# Side-chain edits in a minibinder against a DUF3158 family protein

The target is a DUF3158 family protein from Comamonadaceae, or possibly one domain of it.

Target sequence: MKGQANQVEGHQVVNDVLWARQNSLGQDCQNRVDVKALTGRGTLAKLRQEVAKIDDLVNQMNELAKATKSVSGLGIYLVVHQRKSNGYVFLRWRERLGSNRHLDWGEAQDLTRLQPEAVRAWCRQVSVMAQQLNADHLRCREEIKRVRKEVSRMKPHLFQRSIF

Starting minibinder: MRRRRGEITLSELARAFDAFDSRVSSLYASASSSGSSSSRRRRRRRRGYWRAFFEFALGYERERRRRRR

Predicted starting complex, target first:
Amino acid sequence: MKGQANQVEGHQVVNDVLWARQNSLGQDCQNRVDVKALTGRGTLAKLRQEVAKIDDLVNQMNELAKATKSVSGLGIYLVVHQRKSNGYVFLRWRERLGSNRHLDWGEAQDLTRLQPEAVRAWCRQVSVMAQQLNADHLRCREEIKRVRKEVSRMKPHLFQRSIF
Amino acid sequence: MRRRRGEITLSELARAFDAFDSRVSSLYASASSSGSSSSRRRRRRRRGYWRAFFEFALGYERERRRRRR
Repeated sequence: MKGQANQVEGHQVVNDVLWARQNSLGQDCQNRVDVKALTGRGTLAKLRQEVAKIDDLVNQMNELAKATKSVSGLGIYLVVHQRKSNGYVFLRWRERLGSNRHLDWGEAQDLTRLQPEAVRAWCRQVSVMAQQLNADHLRCREEIKRVRKEVSRMKPHLFQRSIF
Repeated sequence: MRRRRGEITLSELARAFDAFDSRVSSLYASASSSGSSSSRRRRRRRRGYWRAFFEFALGYERERRRRRR
């Protein structure tokens, strides 16, 4: 996770290609046997799998949001918010009364500071789970983008190189 | 105060979460401390805790619906 974001440095065009191949091949030996996964049929199956993962993550986001809405008197609740720019969704705390303002993770903690410790601990755990769901969802979206880019960049001449 | 089906009060949440956290955290935290941990095992533990948490959060709604029958 962190290493991938920090590894985009120097000689990036060649190194990115080599690192992507090494990560594909070095993560698991199964990647070595699957040239046809790069030719369309396997790639379509991979894309379908990632979309199913996204559907499951969004269901979990909705369930977590529903759980927070069921707590009477808490004053905050999670919503599944959709960015207009790319349509991606993520969980955010929202204040139940007032301006319908979205809250930073720290602001939500401040708004519950007078609650019993068990309630505060519950909210912290919910925030941890929400942020993990957001991260997992974004990772799936990035993987879909990467696979689509790989397919669009795989021209007949690239497959000719693989034969040679 | 308007209370809908499936709502939980702060007092009920506090009590239930303390009981949940004591029981479930020990089940999922101690199972892997003895050996190697892999990302698959960590994902299974997280998924188990996650499901238990959702069942806890929605359990009051199911019990109240059952009692109203």

All structures and binding changes described here are computed predictions, untested by measurement.

Step 1. F53W enlarges a ring on the binder's second helix that packs against target Trp122, Val126 and Met129. Predicted binding is impaired, and the starting design remains the parent. The variant has no reliable pose, so its contacts are unknown, but the indole may be too bulky for this site.

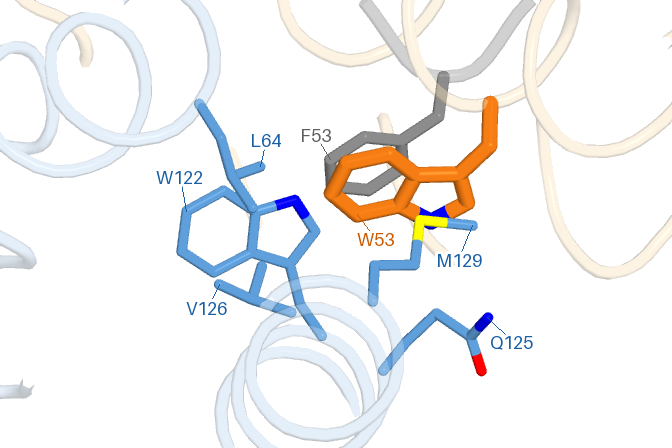
F53W near target Trp122, Val126 and Met129, with the old side chain gray, the new one orange and target residues blue. Here and below, any dashes link polar atoms that lie close in one sampled model; the discussion ignores those that don't recur across predictions.

Step 2. T9Y/L58F alters loop residue Thr9, which grazes target Ser72, and second-helix Leu58, which grazes target Glu63. Should the pair be adopted, the target is expected to be held more weakly, so the parent stays. No dependable pose emerges, and the loss cannot be assigned to either ring.

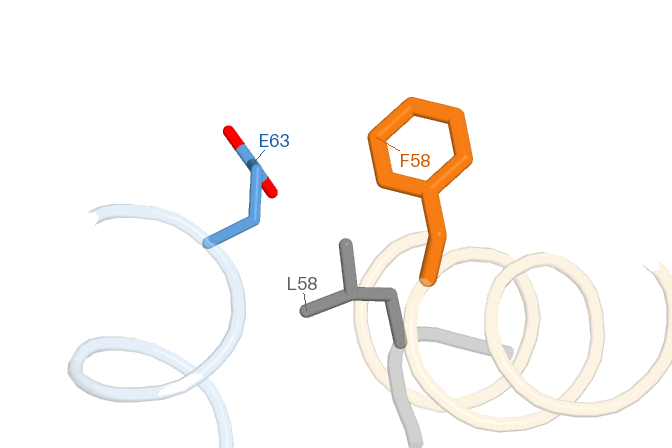
L58F beside target Glu63, with the variant laid onto the earlier pose.

Step 3. W50R replaces a second-helix tryptophan resting on target Met129. Tighter binding is computed, and the variant becomes the parent. Arg50 packs against target Val128, while binder Phe53 loses contact with Met129. These shifts hardly explain the gain, though a long, charged side chain may suit the nearby polar surface better than an indole.

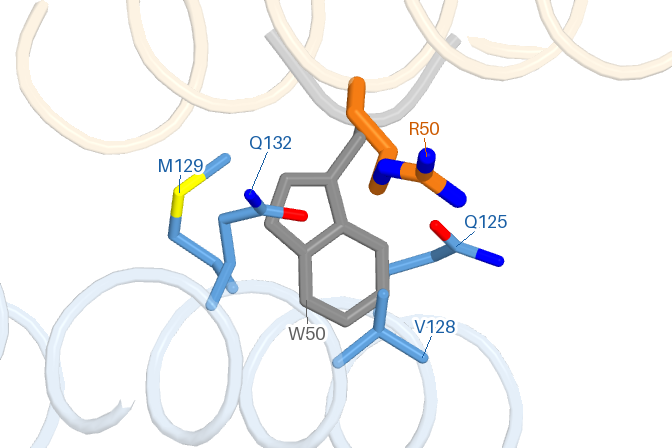
W50R near target Val128, Met129 and Gln132, with the old binder laid onto the new pose.

Step 4. L13A shortens a first-helix leucine that packs against target Val71 and Trp122. Predicted binding is severely impaired, and the edit is dropped. The model cannot place the variant with confidence. A methyl group probably leaves a hydrophobic gap where leucine spans the target's loop and helix.

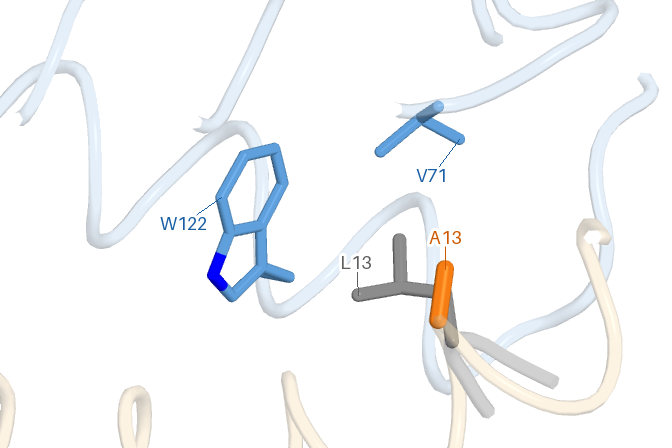
L13A beside target Val71 and Trp122.

Step 5. E7Q removes the charge from a loop residue lightly touching target Ser70 and Ser72. With this edit, the target is expected to be held about equally tightly, and the parent is kept. Gln7 packs against Ser70 and hydrogen-bonds to Ser72, but that bond may merely replace one with water.

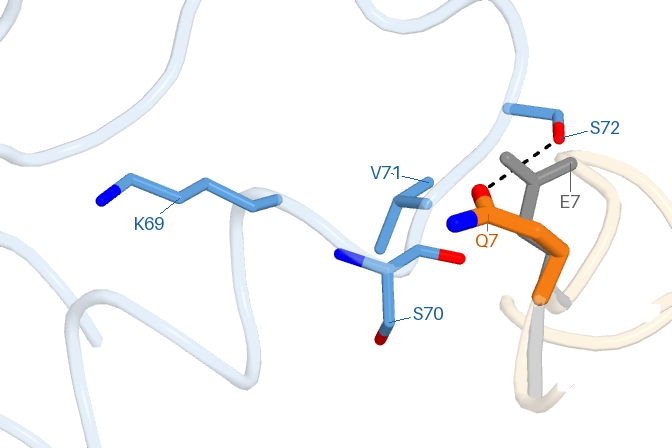
E7Q beside target Ser70 and Ser72.

Step 6. F54M/A57I changes the second helix, where Phe54 lies against target Gln60 and Met129, and Ala57 just reaches target Leu64 and Ala67. Computed binding is tighter, and both edits are carried forward. Met54 keeps the same partners, Ile57 packs against target Leu64, Ala67 and Trp122, and binder Phe17 gains target Gln125. Better filling of a hydrophobic hollow is a plausible cause, although neither edit is tested alone.

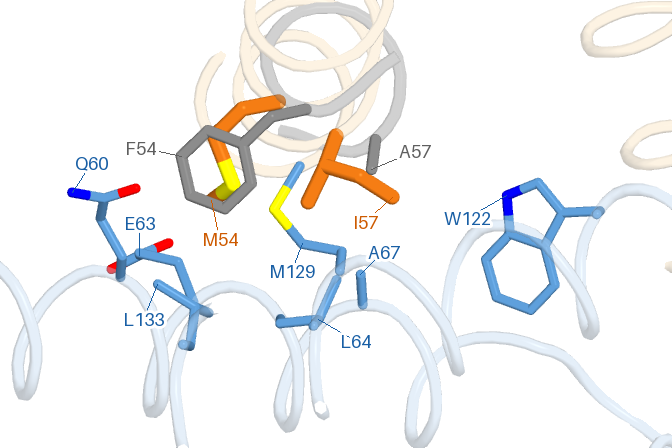
F54M/A57I among target Gln60, Leu64, Ala67, Trp122 and Met129.

Step 7. S32A changes a loop serine with no persistent target contact. Predicted binding is essentially preserved, and the parent stays. Ala32 is equally detached, which probably explains the indifference. Elsewhere, binder Glu61 no longer lies near the like-charged target Glu63, with no evident benefit.

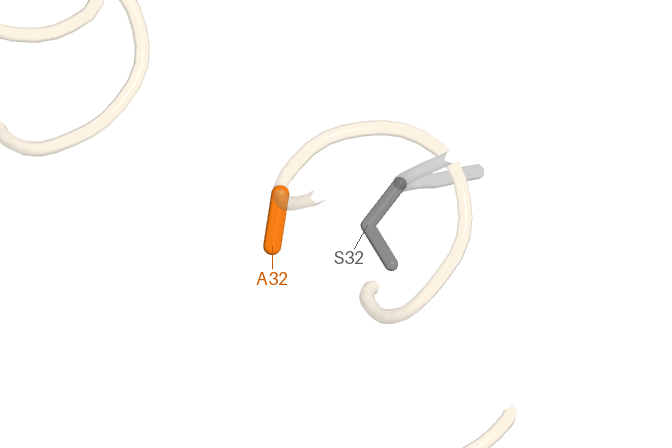
S32A, with no target residue close enough to be drawn.

Step 8. I57R puts a charge in place of the isoleucine contacting target Leu64, Ala67 and Trp122. Were it adopted, the target would be held far more weakly in the model, so Ile57 is retained. The pose shifts, and Arg57 keeps Leu64 and Ala67 but gives up Trp122 while forming a salt bridge with target Glu63. The ion pair apparently cannot repay the cost of a charge in this hydrophobic site.

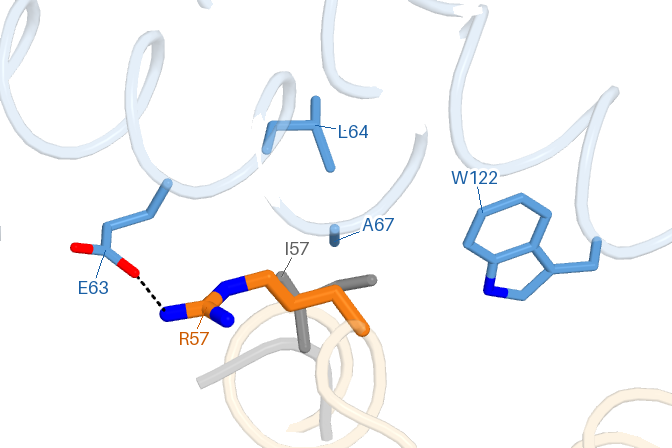
I57R among target Glu63, Leu64, Ala67 and Trp122.

Step 9. E7K/F56Y reverses the charge of Glu7, which rests on target Ser70, and adds a hydroxyl to second-helix Phe56, which skims target Trp122. The calculation gives roughly unaltered binding, and neither edit is kept. Lys7 retains Ser70 and hydrogen-bonds to the backbone of target Lys69, but approaches the positive target Arg96, effects that may cancel. Tyr56 still only skims Trp122.

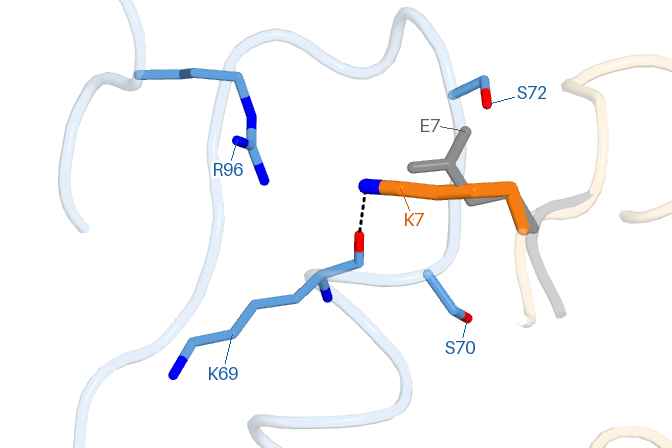
E7K near target Lys69, Ser70 and Arg96.

Step 10. R50Y/M54L replaces Arg50, which in the current parent packs against target Met129 and Gln132 and forms a salt bridge with target Asp136, and Met54, which contacts target Gln60 and Met129. Predicted binding is impaired, and the parent stands. In a shifted pose, Tyr50 lies on target Val128 and Gln132, while Leu54 keeps methionine's partners. The lost salt bridge is a likely cause, consistent with arginine outperforming tryptophan here, but the branched leucine may also contribute.

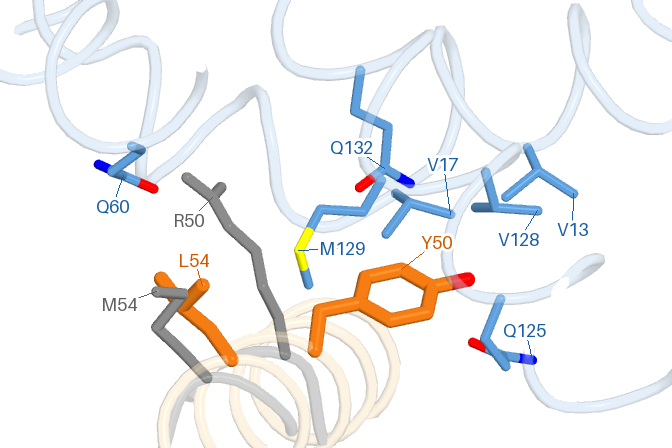
R50Y/M54L near target Gln60, Val128, Met129 and Gln132, with the old binder laid onto the new pose.

Step 11. E7L makes the loop residue resting on target Ser70 hydrophobic. The target is expected to be held about as tightly as before, so Glu7 remains. Leu7 packs against target Ser70 and Ser72, whose small polar side chains probably offer little hydrophobic surface to bury.

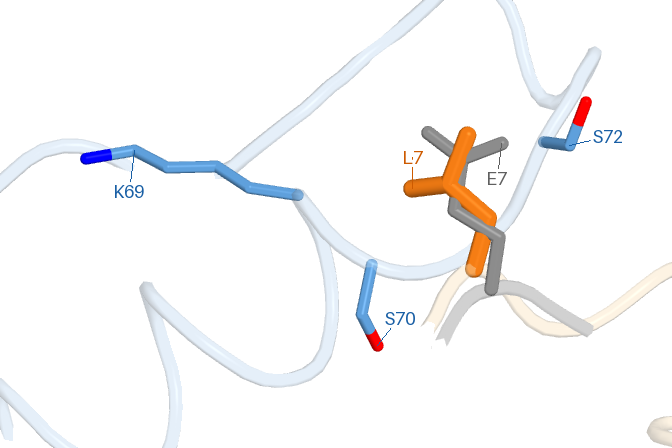
E7L beside target Ser70 and Ser72, with the old binder laid onto the new pose.

Step 12. E7S shortens that same glutamate beside target Ser70. Computed binding is practically unaltered, and the parent is unchanged. Ser7 only brushes target Ser70 and Ser72. With glutamine, lysine and leucine also tolerated, this side chain seems to contribute little.

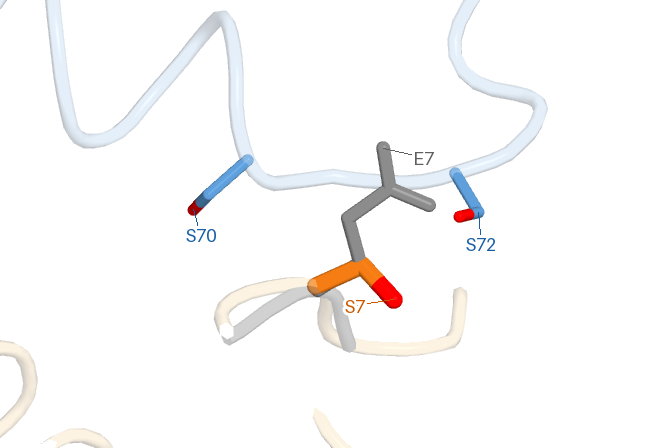
E7S beside target Ser70 and Ser72.

Step 13. L10N/L13D makes first-helix leucines polar, with Leu10 initially against target Leu74 and Val119, and Leu13 against target Val71 and Trp122. Predicted binding is greatly impaired, and both edits are discarded. No trustworthy pose is found. Burying an amide and a carboxylate in this nonpolar patch is probably costly. Step 4 independently implicates Leu13, whereas the share of Leu10 is unresolved.

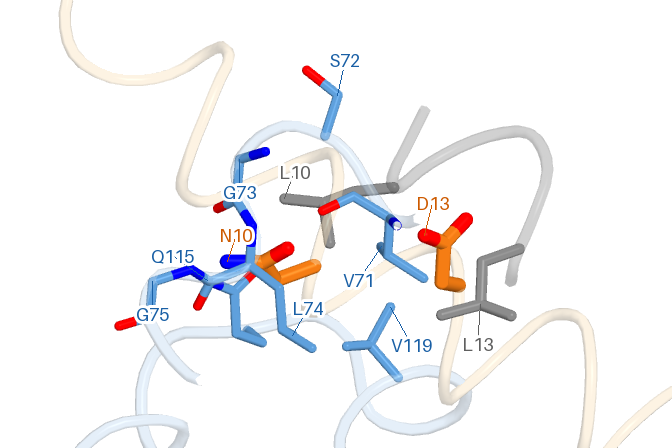
L10N/L13D near target Val71, Leu74 and Val119, with the variant laid onto the earlier pose.

Step 14. A14V/L58P alters first-helix Ala14, which grazes target Ala118 and Val119, and Leu58, which now packs against target Glu63. Should the pair be adopted, the modelled hold on the target stays about the same, and the parent is retained. Val14 packs against target Pro116 and Ala118, while Pro58 makes no lasting contact. Binder Tyr49, Met54 and Phe56 gain contacts as Phe17 and Ile57 lose some. Proline may distort the helix, with gains and losses roughly balancing.

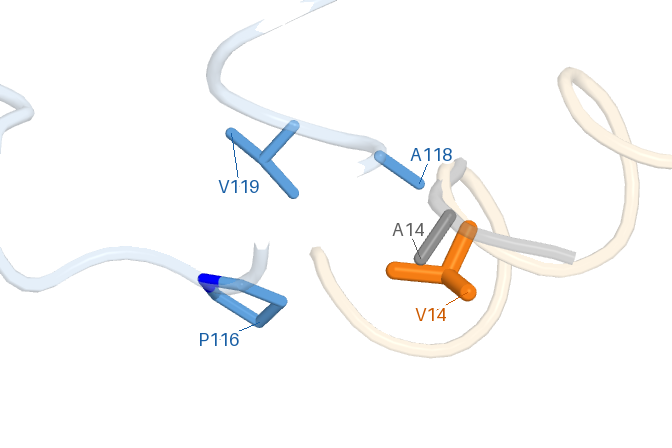
A14V near target Pro116, Ala118 and Val119.

Step 15. F17M/E61L replaces first-helix Phe17, which covers target Ala118, Ala121, Trp122 and Gln125, and Glu61, which touches target Lys66 near the like-charged target Glu63. Weaker binding is computed, and the pair is not kept. Met17 loses Gln125, and Leu61 settles on target Ala67, which binder Ile57 ceases to touch. Either the missing ring or the disturbed packing could outweigh the relief of charge repulsion.

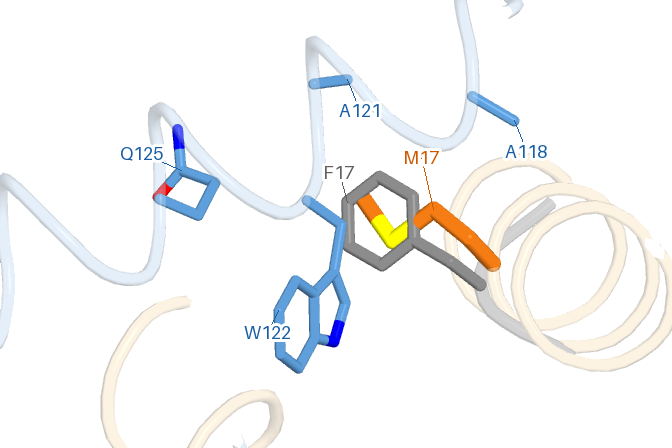
F17M beside target Ala118, Ala121, Trp122 and Gln125.

Step 16. A16L/Y60L changes Ala16 on the first helix and Tyr60 on the second, neither in sustained contact with the target. Predicted binding is improved, and both edits are carried forward. Binder Leu60 and Phe56 now pack against target Trp122, although binder Phe17 loses target Gln125. Closer enclosure of the tryptophan may explain the gain. Leu16 remains off the target, but an indirect effect on the binder's helices cannot be excluded.

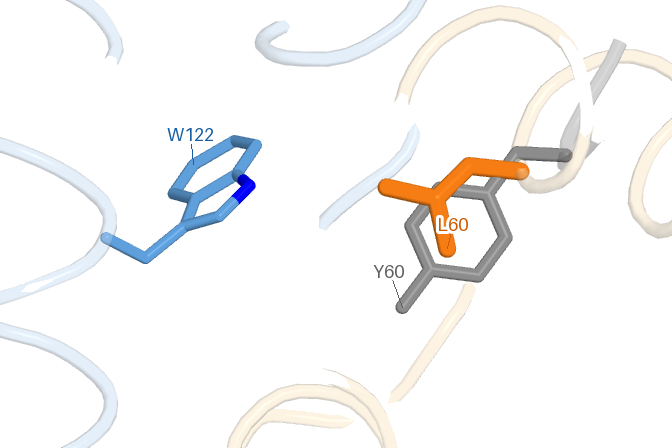
Y60L beside target Trp122.

The best design overall is the product of step 16 and carries A16L/W50R/F54M/A57I/Y60L. Its interface is modelled with confidence, and its predicted binding is far stronger than that of the starting design.

Final minibinder: MRRRRGEITLSELARLFDAFDSRVSSLYASASSSGSSSSRRRRRRRRGYRRAFMEFILGLERERRRRRR

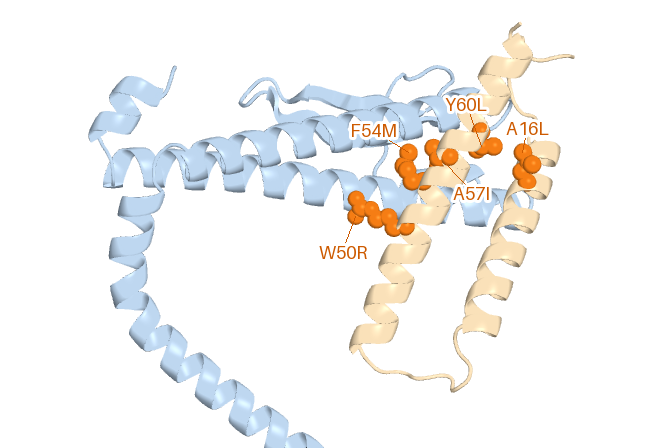
The whole final complex, with the target pale blue, the binder pale orange and side chains that differ from the start as orange spheres.

The predictions favor a binder that surrounds target Trp122 with well-fitted hydrophobic side chains, here Leu13, Phe17, Phe53, Phe56, Ile57 and Leu60. The clearest preferences are for leucine over alanine at binder position 13, phenylalanine over tryptophan at 53, and isoleucine over arginine at 57. Binder Leu10 extends the nonpolar surface to target Leu74 and Val119, and Met54 to target Gln60 and Met129, although their support, like that for Phe17 and Leu60, comes from paired edits.

At the polar margin, the models prefer arginine at binder position 50, within reach of target Asp136. Binder Ile8 holds target Ser70 and Ser72 through backbone hydrogen bonds, while the neighboring position 7 accepts varied side chains. The changes to avoid, by these predictions, are shrinking or overfilling the hydrophobic core and introducing charge into it, even when a salt bridge results.